This site poses a mixed chemical problem: aliphatic side chains and tryptophans lie close to acidic and basic residues on a largely helical surface, so a binder must cover nonpolar patches while accommodating the charges beside them. The target is a bacterial transposase IS200-like domain-containing protein, and the binder is a 66-residue minibinder.

Target sequence: MVTAGTWRKHPIFRVGAPLRMLHDALLVIADKHSWRLEAWAVFPNHYHFVAAAPADAGSLRPFLRELHSRTAIAINHHDHAGNRRVWHNYWDTRLTYQGAYFARLNYVHQNPVKHGVVPVANQYPWCSAAWFEGTAAPALVQTIYGFKTDRVNVRDDF

Starting binder: QTEAQRRALFQRFLDIALAIRLFRPDFTAEEFERLIETSPIFRYYFRQFKEVQGEDELELFFSLFQ

Co-folded model of the target and the binder:
Amino acid sequence: MVTAGTWRKHPIFRVGAPLRMLHDALLVIADKHSWRLEAWAVFPNHYHFVAAAPADAGSLRPFLRELHSRTAIAINHHDHAGNRRVWHNYWDTRLTYQGAYFARLNYVHQNPVKHGVVPVANQYPWCSAAWFEGTAAPALVQTIYGFKTDRVNVRDDF
Amino acid sequence: QTEAQRRALFQRFLDIALAIRLFRPDFTAEEFERLIETSPIFRYYFRQFKEVQGEDELELFFSLFQ
């Protein structure tokens, strides 16, 4: 699971074209690096995702370096902000236990509800919930959505 | 589907195509077809678009790739 935040948690990727560009950059660049996204939630000042690594798990740093570099260049150009610092840090955790994995899938799918942006997760366009509900087996959706998320220890003070 | 919904889906897919051009500038129409075949995420977006758009909008979309 990966979490990243903007410098000083500033909402640099505002609602509208900036936020959409960040979301679409995540999807496109993840595919470029062969990282298979399983859940994602993207906000003006941070994102979370769960993804399956390609055969070479050492590829996470090149993936996130490109994502952060390319999105920083794009938003700074859009804003005429010169060489503004955009990203702060990212944090990653390998998920090797199924219960921790399912809890974090649900945490990410439901993260827009946790942040109070929408009343139901599938109403947030920059999140995986609508995709997950529309493509996964209904029994799997019910199973994942039944996992408690209150003990998920991730940075989410955004 | 309403005309506003059709426009929103077309704009959404155009935005995805423009993101591909920005972050993968050598991406071809053949590579995009492979993406739809192999990615459940991009296939999901493309199916929603295809269900509500005409042949002219599809042709315009593919003209963004080589």
């Amino acid at each position: 699971m990966v979490t990243a935040g903007t410098w000083r948690k500033h909402p640099i990727f505002r609602v509208g074209a900036p936020l959409r560009m960040l979301h679409d950059a995540l999807l496109v660049i993840a595919d470029k690096h062969s990282w298979r996204l399983e859940a994602w939630a993207v906000f003006p000042n941070h994102y979370h995702f769960v993804a399956a690594a390609p055969a070479d798990a050492g590829s996470l740093r090149p993936f996130l370096r490109e994502l952060h570099s390319r999105t920083a260049i794009a938003i700074n150009h859009h804003d005429h902000a010169g060489n503004r610092r955009v990203w702060h840090n990212y944090w990653d955790t390998r998920l090797t236990y199924q219960g921790a994995y399912f809890a974090r899938l649900n945490y990410v799918h439901q993260n827009p509800v946790k942040h109070g942006v929408v009343p139901v997760a599938n109403q947030y366009p920059w999140c995986s919930a609508a995709w997950f509900e529309g493509t996964a087996a209904p029994a799997l959706v019910q199973t994942i959505y039944g996992f408690k998320t209150d003990r998920v220890n991730v940075r989410d003070d955004f | 589907q309403t005309e506003a919904q059709r426009r929103a889906l077309f704009q959404r897919f155009l935005d995805i195509a423009l993101a591909i051009r920005l972050f993968r500038p050598d991406f071809t129409a053949e590579e995009f077809e492979r993406l739809i075949e192999t990615s459940p995420i991009f296939r999901y977006y493309f199916r929603q678009f295809k269900e509500v758009q005409g042949e002219d909008e599809l042709e315009l979309f593919f003209s963004l790739f080589q």

All structures and binding changes here come from computation, and no measurement has confirmed them. Every swap is in the binder, and each mutant is built on and compared with the running best, initially the starting design.

## Arg24His and Tyr44Val

Binder Arg24, in the loop after helix 1, lies against target Val28 and Lys32 and forms a salt bridge with Asp31. Tyr44, in helix 3, rests on target Trp131 and Thr135. Replacing them with histidine and valine is predicted to impair binding severely. The mutant has no reliable bound model, so lost charge and lost aromatic surface are both possible causes.

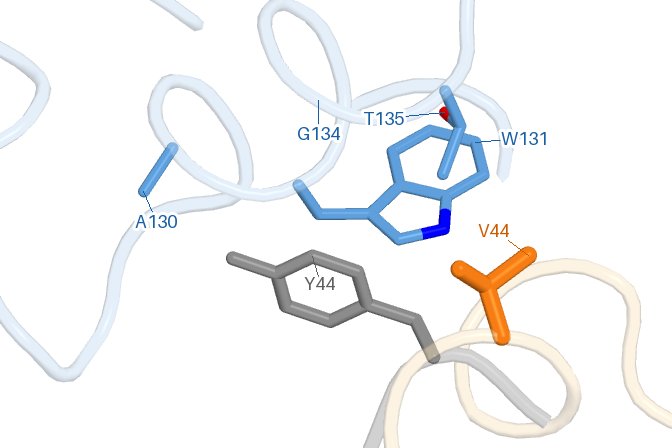
Tyr44Val near target Ala130, Trp131, Gly134 and Thr135, with the old side chain gray, the new one orange and target residues blue. Dashes in these pictures mark polar contacts in a single prediction; the description keeps to bonds found in a majority of the models.

## Tyr45Gln

Tyr45, in binder helix 3, touches target Leu27. With glutamine here, computed binding goes down sharply. No trustworthy pose emerges, but a polar amide may be a poor neighbor for leucine, or may support the binder's own fold less well.

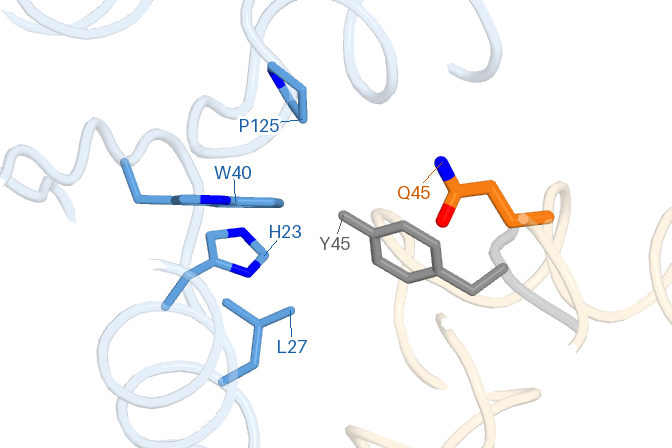
Tyr45Gln, overlaid on the earlier design's pose, with target His23, Leu27, Trp40 and Pro125.

## Leu35His and Tyr44Val

Binder Leu35, in helix 2, sits against target Asp31, while Tyr44 covers Trp131 and Thr135. The pair of swaps is expected to reduce affinity. His35 hydrogen-bonds to Asp31, but Val44 reaches only Trp131, and binder Arg24 loses its salt bridge. The new bond may not repay these losses, though the swaps cannot be judged separately.

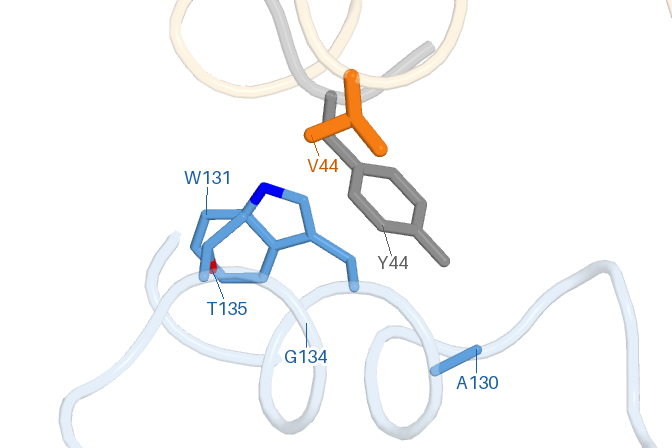
Tyr44Val with target Ala130, Trp131, Gly134 and Thr135.

## Leu22Phe and Tyr45Met

Leu22, in binder helix 1, makes a backbone hydrogen bond to target Arg70, and Tyr45 meets target Leu27. Predicted binding is essentially unchanged in this mutant. Phe22 keeps the bond, which needs no particular side chain, and adds contact with target Ala74. Met45 still meets Leu27, suggesting that nonpolar character matters more here than a ring.

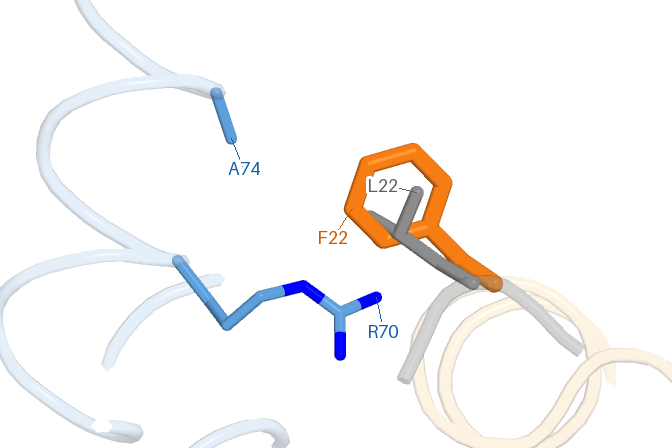
Leu22Phe with target Arg70 and Ala74.

## Tyr44Phe

This swap removes the hydroxyl from the binder ring lying on target Trp131 and Thr135. Computed binding holds steady. Phe44 keeps both partners and also touches Ala130, so the hydroxyl appears dispensable.

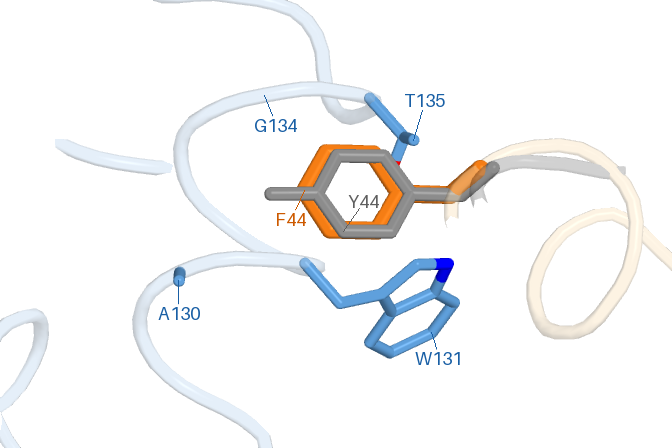
Tyr44Phe with target Ala130, Trp131, Gly134 and Thr135.

## Ile16Leu and Tyr44Trp

Ile16, in binder helix 1, only grazes target Asp24, and Tyr44 lies on Trp131 and Thr135. Together the swaps are predicted to boost binding, and both are carried forward in a new running best. Leu16 settles against Asp24, Trp44 spans Ala130, Trp131 and Thr135, and binder Phe23 picks up target Met21. A broader ring and a better-fitting leucine could each contribute.

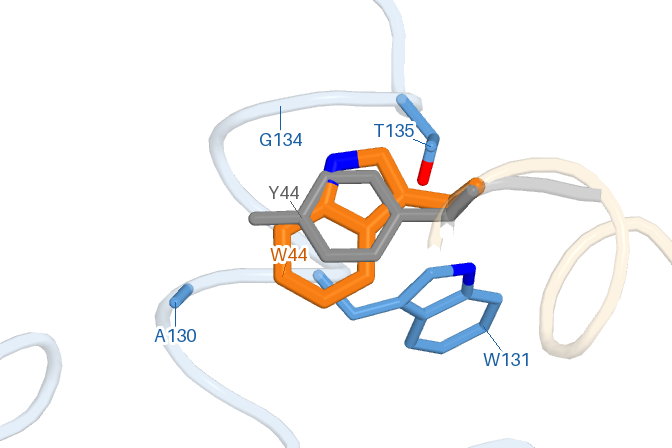
Tyr44Trp with target Ala130, Trp131, Gly134 and Thr135.

## Trp44Met

Methionine replaces the binder indole that covers target Ala130, Trp131 and Thr135. Computed binding goes down steeply. Met44 touches Trp131, Gly134 and Thr135 but misses Ala130, and binder Pro40 no longer rests against Trp131. A flexible chain probably cannot reproduce the flat, rigid face of a ring.

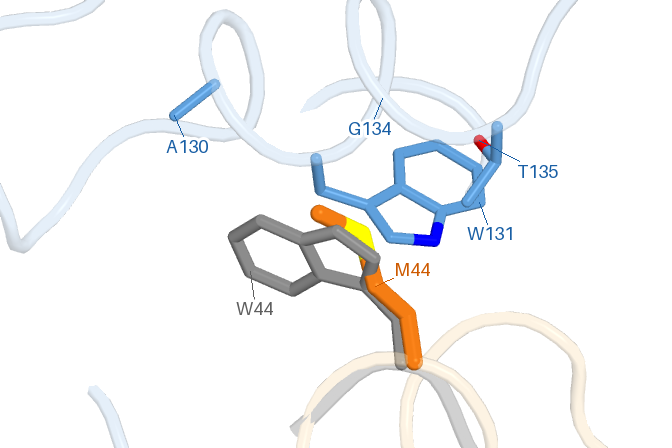
Trp44Met with target Ala130, Trp131, Gly134 and Thr135.

## Arg24Glu and Phe42Met

Binder Arg24 pairs with target Asp31 and leans on Val28 and Lys32, while Phe42, in helix 3, covers target Leu27 and Val28. This mutant is predicted to diminish binding. Glu24 forms a salt bridge with Lys32 instead, and both new residues miss Val28. The backbone hydrogen bonds from binder Leu22 and Pro40 also disappear, so the replacement ion pair seems insufficient to offset a wider loosening.

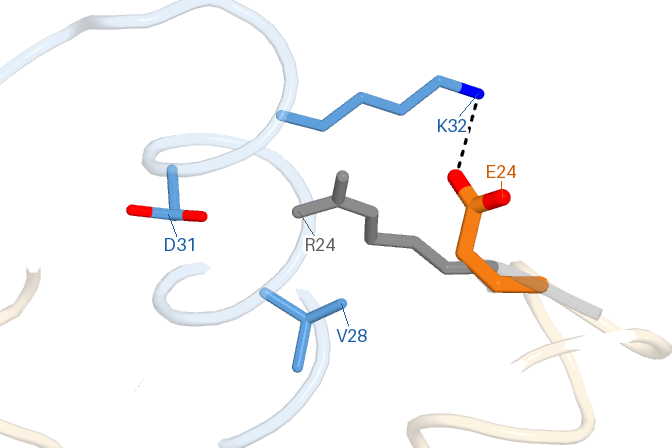
Arg24Glu with target Val28, Asp31 and Lys32.

## Ser39Asn

Ser39, in the binder loop before helix 3, has no lasting contact with the target. Asparagine is expected to enhance affinity, and this mutant becomes the running best. Asn39 hydrogen-bonds to target Asp31, probably because its longer side chain brings a donor within reach. Binder Tyr45 leaves Leu27 at the same time, so that contact alone is unlikely to explain the earlier glutamine result.

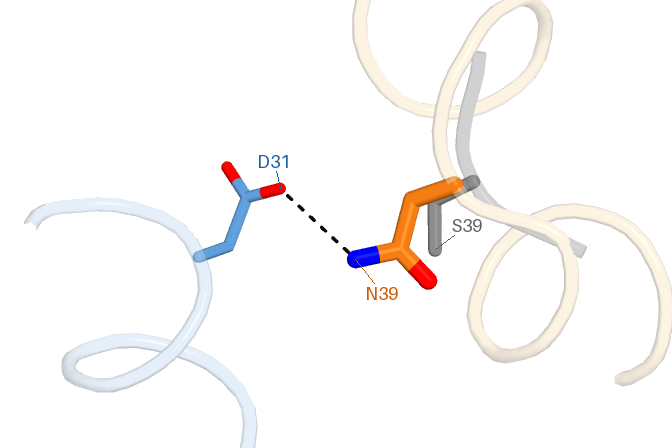
Ser39Asn with target Asp31.

## Asp15Ser

Asp15, in binder helix 1, lies against target Arg20 and forms a salt bridge with it. Serine is predicted to impair binding. Ser15 hydrogen-bonds to target Arg20 and Asp24, but binder Arg12 shifts away from Arg20 and Phe23 loses a backbone hydrogen bond to Arg70. Neutral bonds appear to be a poor exchange for the charge pair.

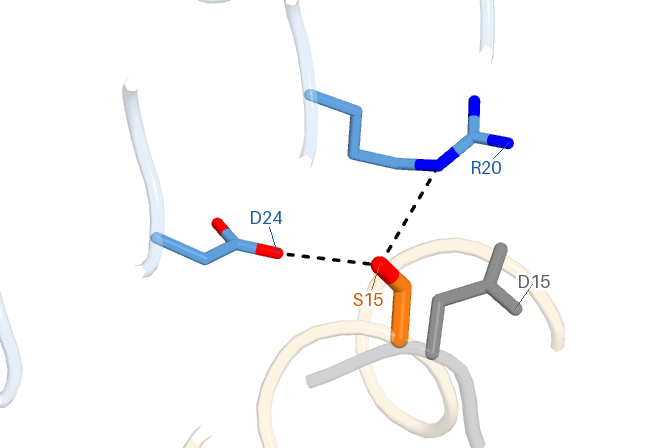
Asp15Ser with target Arg20 and Asp24.

## Arg12Gln and Asp15Glu

In binder helix 1, Arg12 forms a salt bridge with target Asp24 and touches Arg20, the partner of Asp15. When both are swapped, computed binding goes down. Gln12 finds no stable partner, and Glu15 touches Arg20 without a salt bridge. Losing both ion pairs is the likely cause, and keeping an acid at position 15 evidently does not guarantee the pairing.

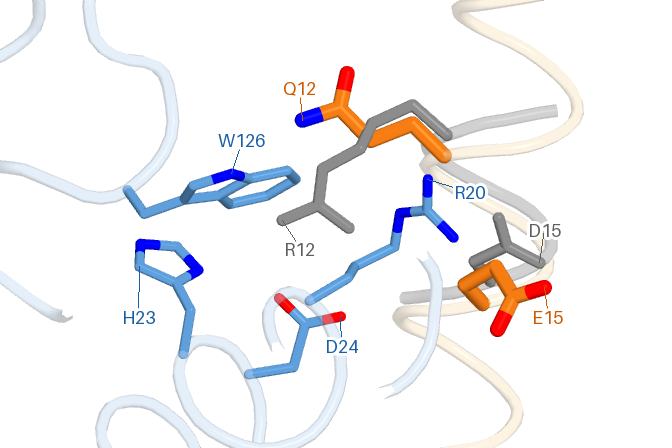
Asp15Glu and Arg12Gln with target Arg20, His23, Asp24 and Trp126.

## Arg12Leu and Phe23Leu

Binder Arg12 meets target Arg20 and Asp24. Phe23, at the end of helix 1, nestles among target Met21, Ala25, Ile29 and Arg70, with a backbone hydrogen bond to the last. The two leucines are expected to reduce affinity greatly. Leu12 touches only Trp126, while Leu23 gains Val28 but gives up Met21 and Ile29, and both backbone bonds to Arg70 vanish. The missing charge and the smaller side chain at 23 may share responsibility.

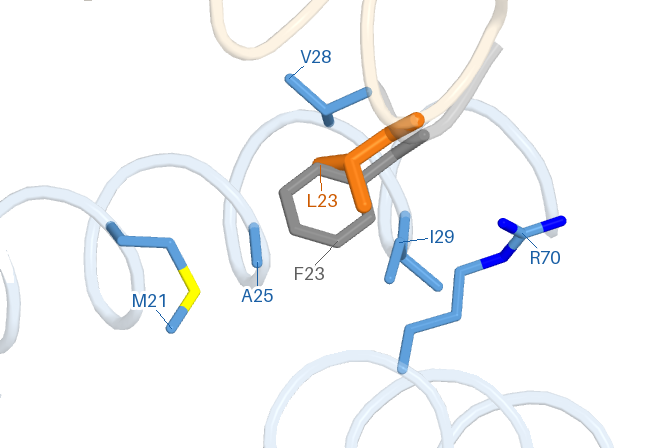
Phe23Leu with target Met21, Ala25, Val28, Ile29 and Arg70.

## Pro40Ser

Pro40 starts binder helix 3 and hydrogen-bonds through its backbone to target Trp131. Serine leaves predicted affinity about where it was. Ser40 both hydrogen-bonds to Trp131 and lies against it, which suggests that the proline ring is not essential.

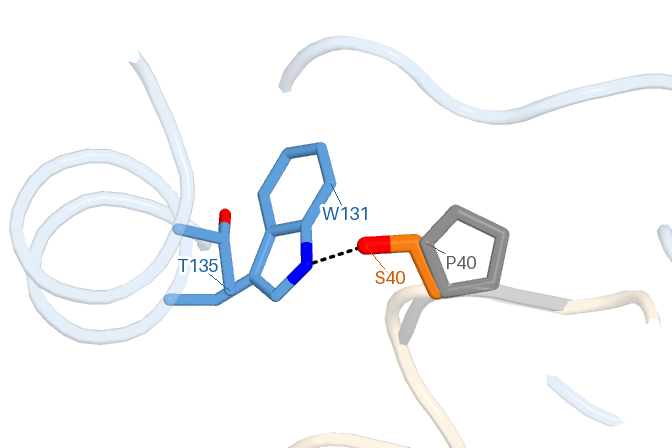
Pro40Ser with target Trp131 and Thr135.

## Trp44Val

Valine takes the place of the binder tryptophan over target Ala130, Trp131 and Thr135. The swap is predicted to diminish binding. Val44 retains Trp131 and Thr135 but loses Ala130, consistent with a preference for a broad ring. The contacts do not explain why the larger methionine fares worse still.

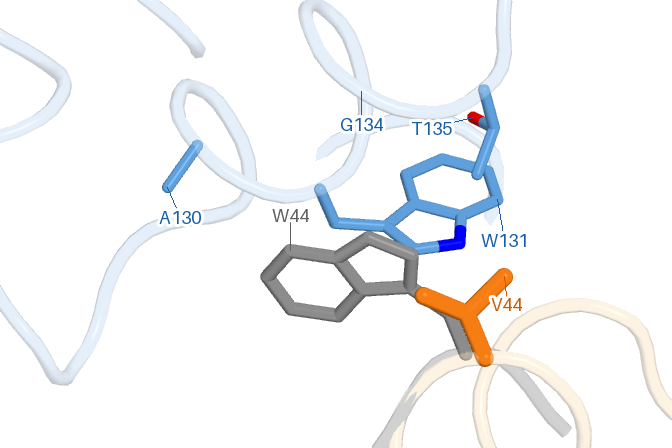
Trp44Val with target Ala130, Trp131, Gly134 and Thr135.

## Gln11Glu

Gln11, in binder helix 1, makes no persistent target contact. Adding a negative charge has no clear effect on computed binding. Glu11 also stays clear of the target, which probably explains the tolerance despite minor shifts at binder Arg12 and Asp15.

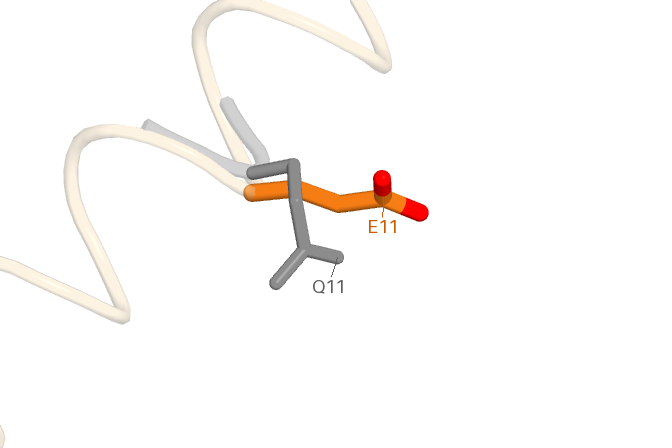
Gln11Glu, with no target residue near enough to draw.

## Arg34Asp

Arg34, in binder helix 2, has no regular partner on the target. With its charge reversed, expected affinity stays much the same. Asp34 does not engage the target either, so it apparently sits too far from target Asp31 for repulsion to matter.

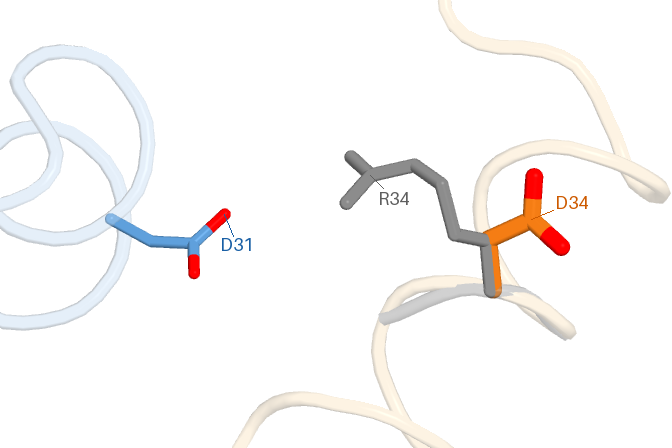
Arg34Asp with target Asp31.

## What the target wants

The best design overall carries Ile16Leu, Ser39Asn and Tyr44Trp. Its interface is modelled with confidence, and it is predicted to improve binding greatly over the start.

Final binder: QTEAQRRALFQRFLDLALAIRLFRPDFTAEEFERLIETNPIFRWYFRQFKEVQGEDELELFFSLFQ

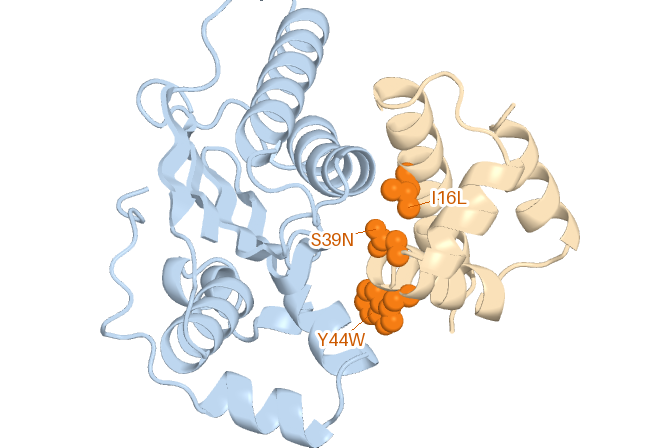
The final complex, with the target pale blue, the binder pale orange and the side chains that differ from the start as orange spheres.

The predictions favor an aromatic residue at binder position 44, over target Ala130, Trp131 and Thr135. Tryptophan is the choice in the best design, although its gain comes together with Leu16. The other nonpolar anchors are binder Phe23 among target Met21, Ala25 and Ile29, Phe42 on Leu27 and Val28, and Ile41 against Leu27, Leu37, Trp40 and Trp131. The phenylalanines are changed only in double mutants and Ile41 is never varied, so their individual importance is inferred.

Around these anchors, the models favor matched polar partners: binder Arg12 for target Asp24, binder Asp15 for target Arg20, and binder Arg24 and Asn39 for target Asp31. Of these, only Asp15 and Asn39 are supported by single swaps. Backbone hydrogen bonds from binder positions 22 and 23 to target Arg70, and from 40 to Trp131, complete the interface.

The predictions argue against methionine or valine at binder position 44, glutamine at 45, and combinations that shrink the phenylalanines or break the existing salt bridges. Positions 11, 34 and 40 accept the swaps tried, with no predicted gain.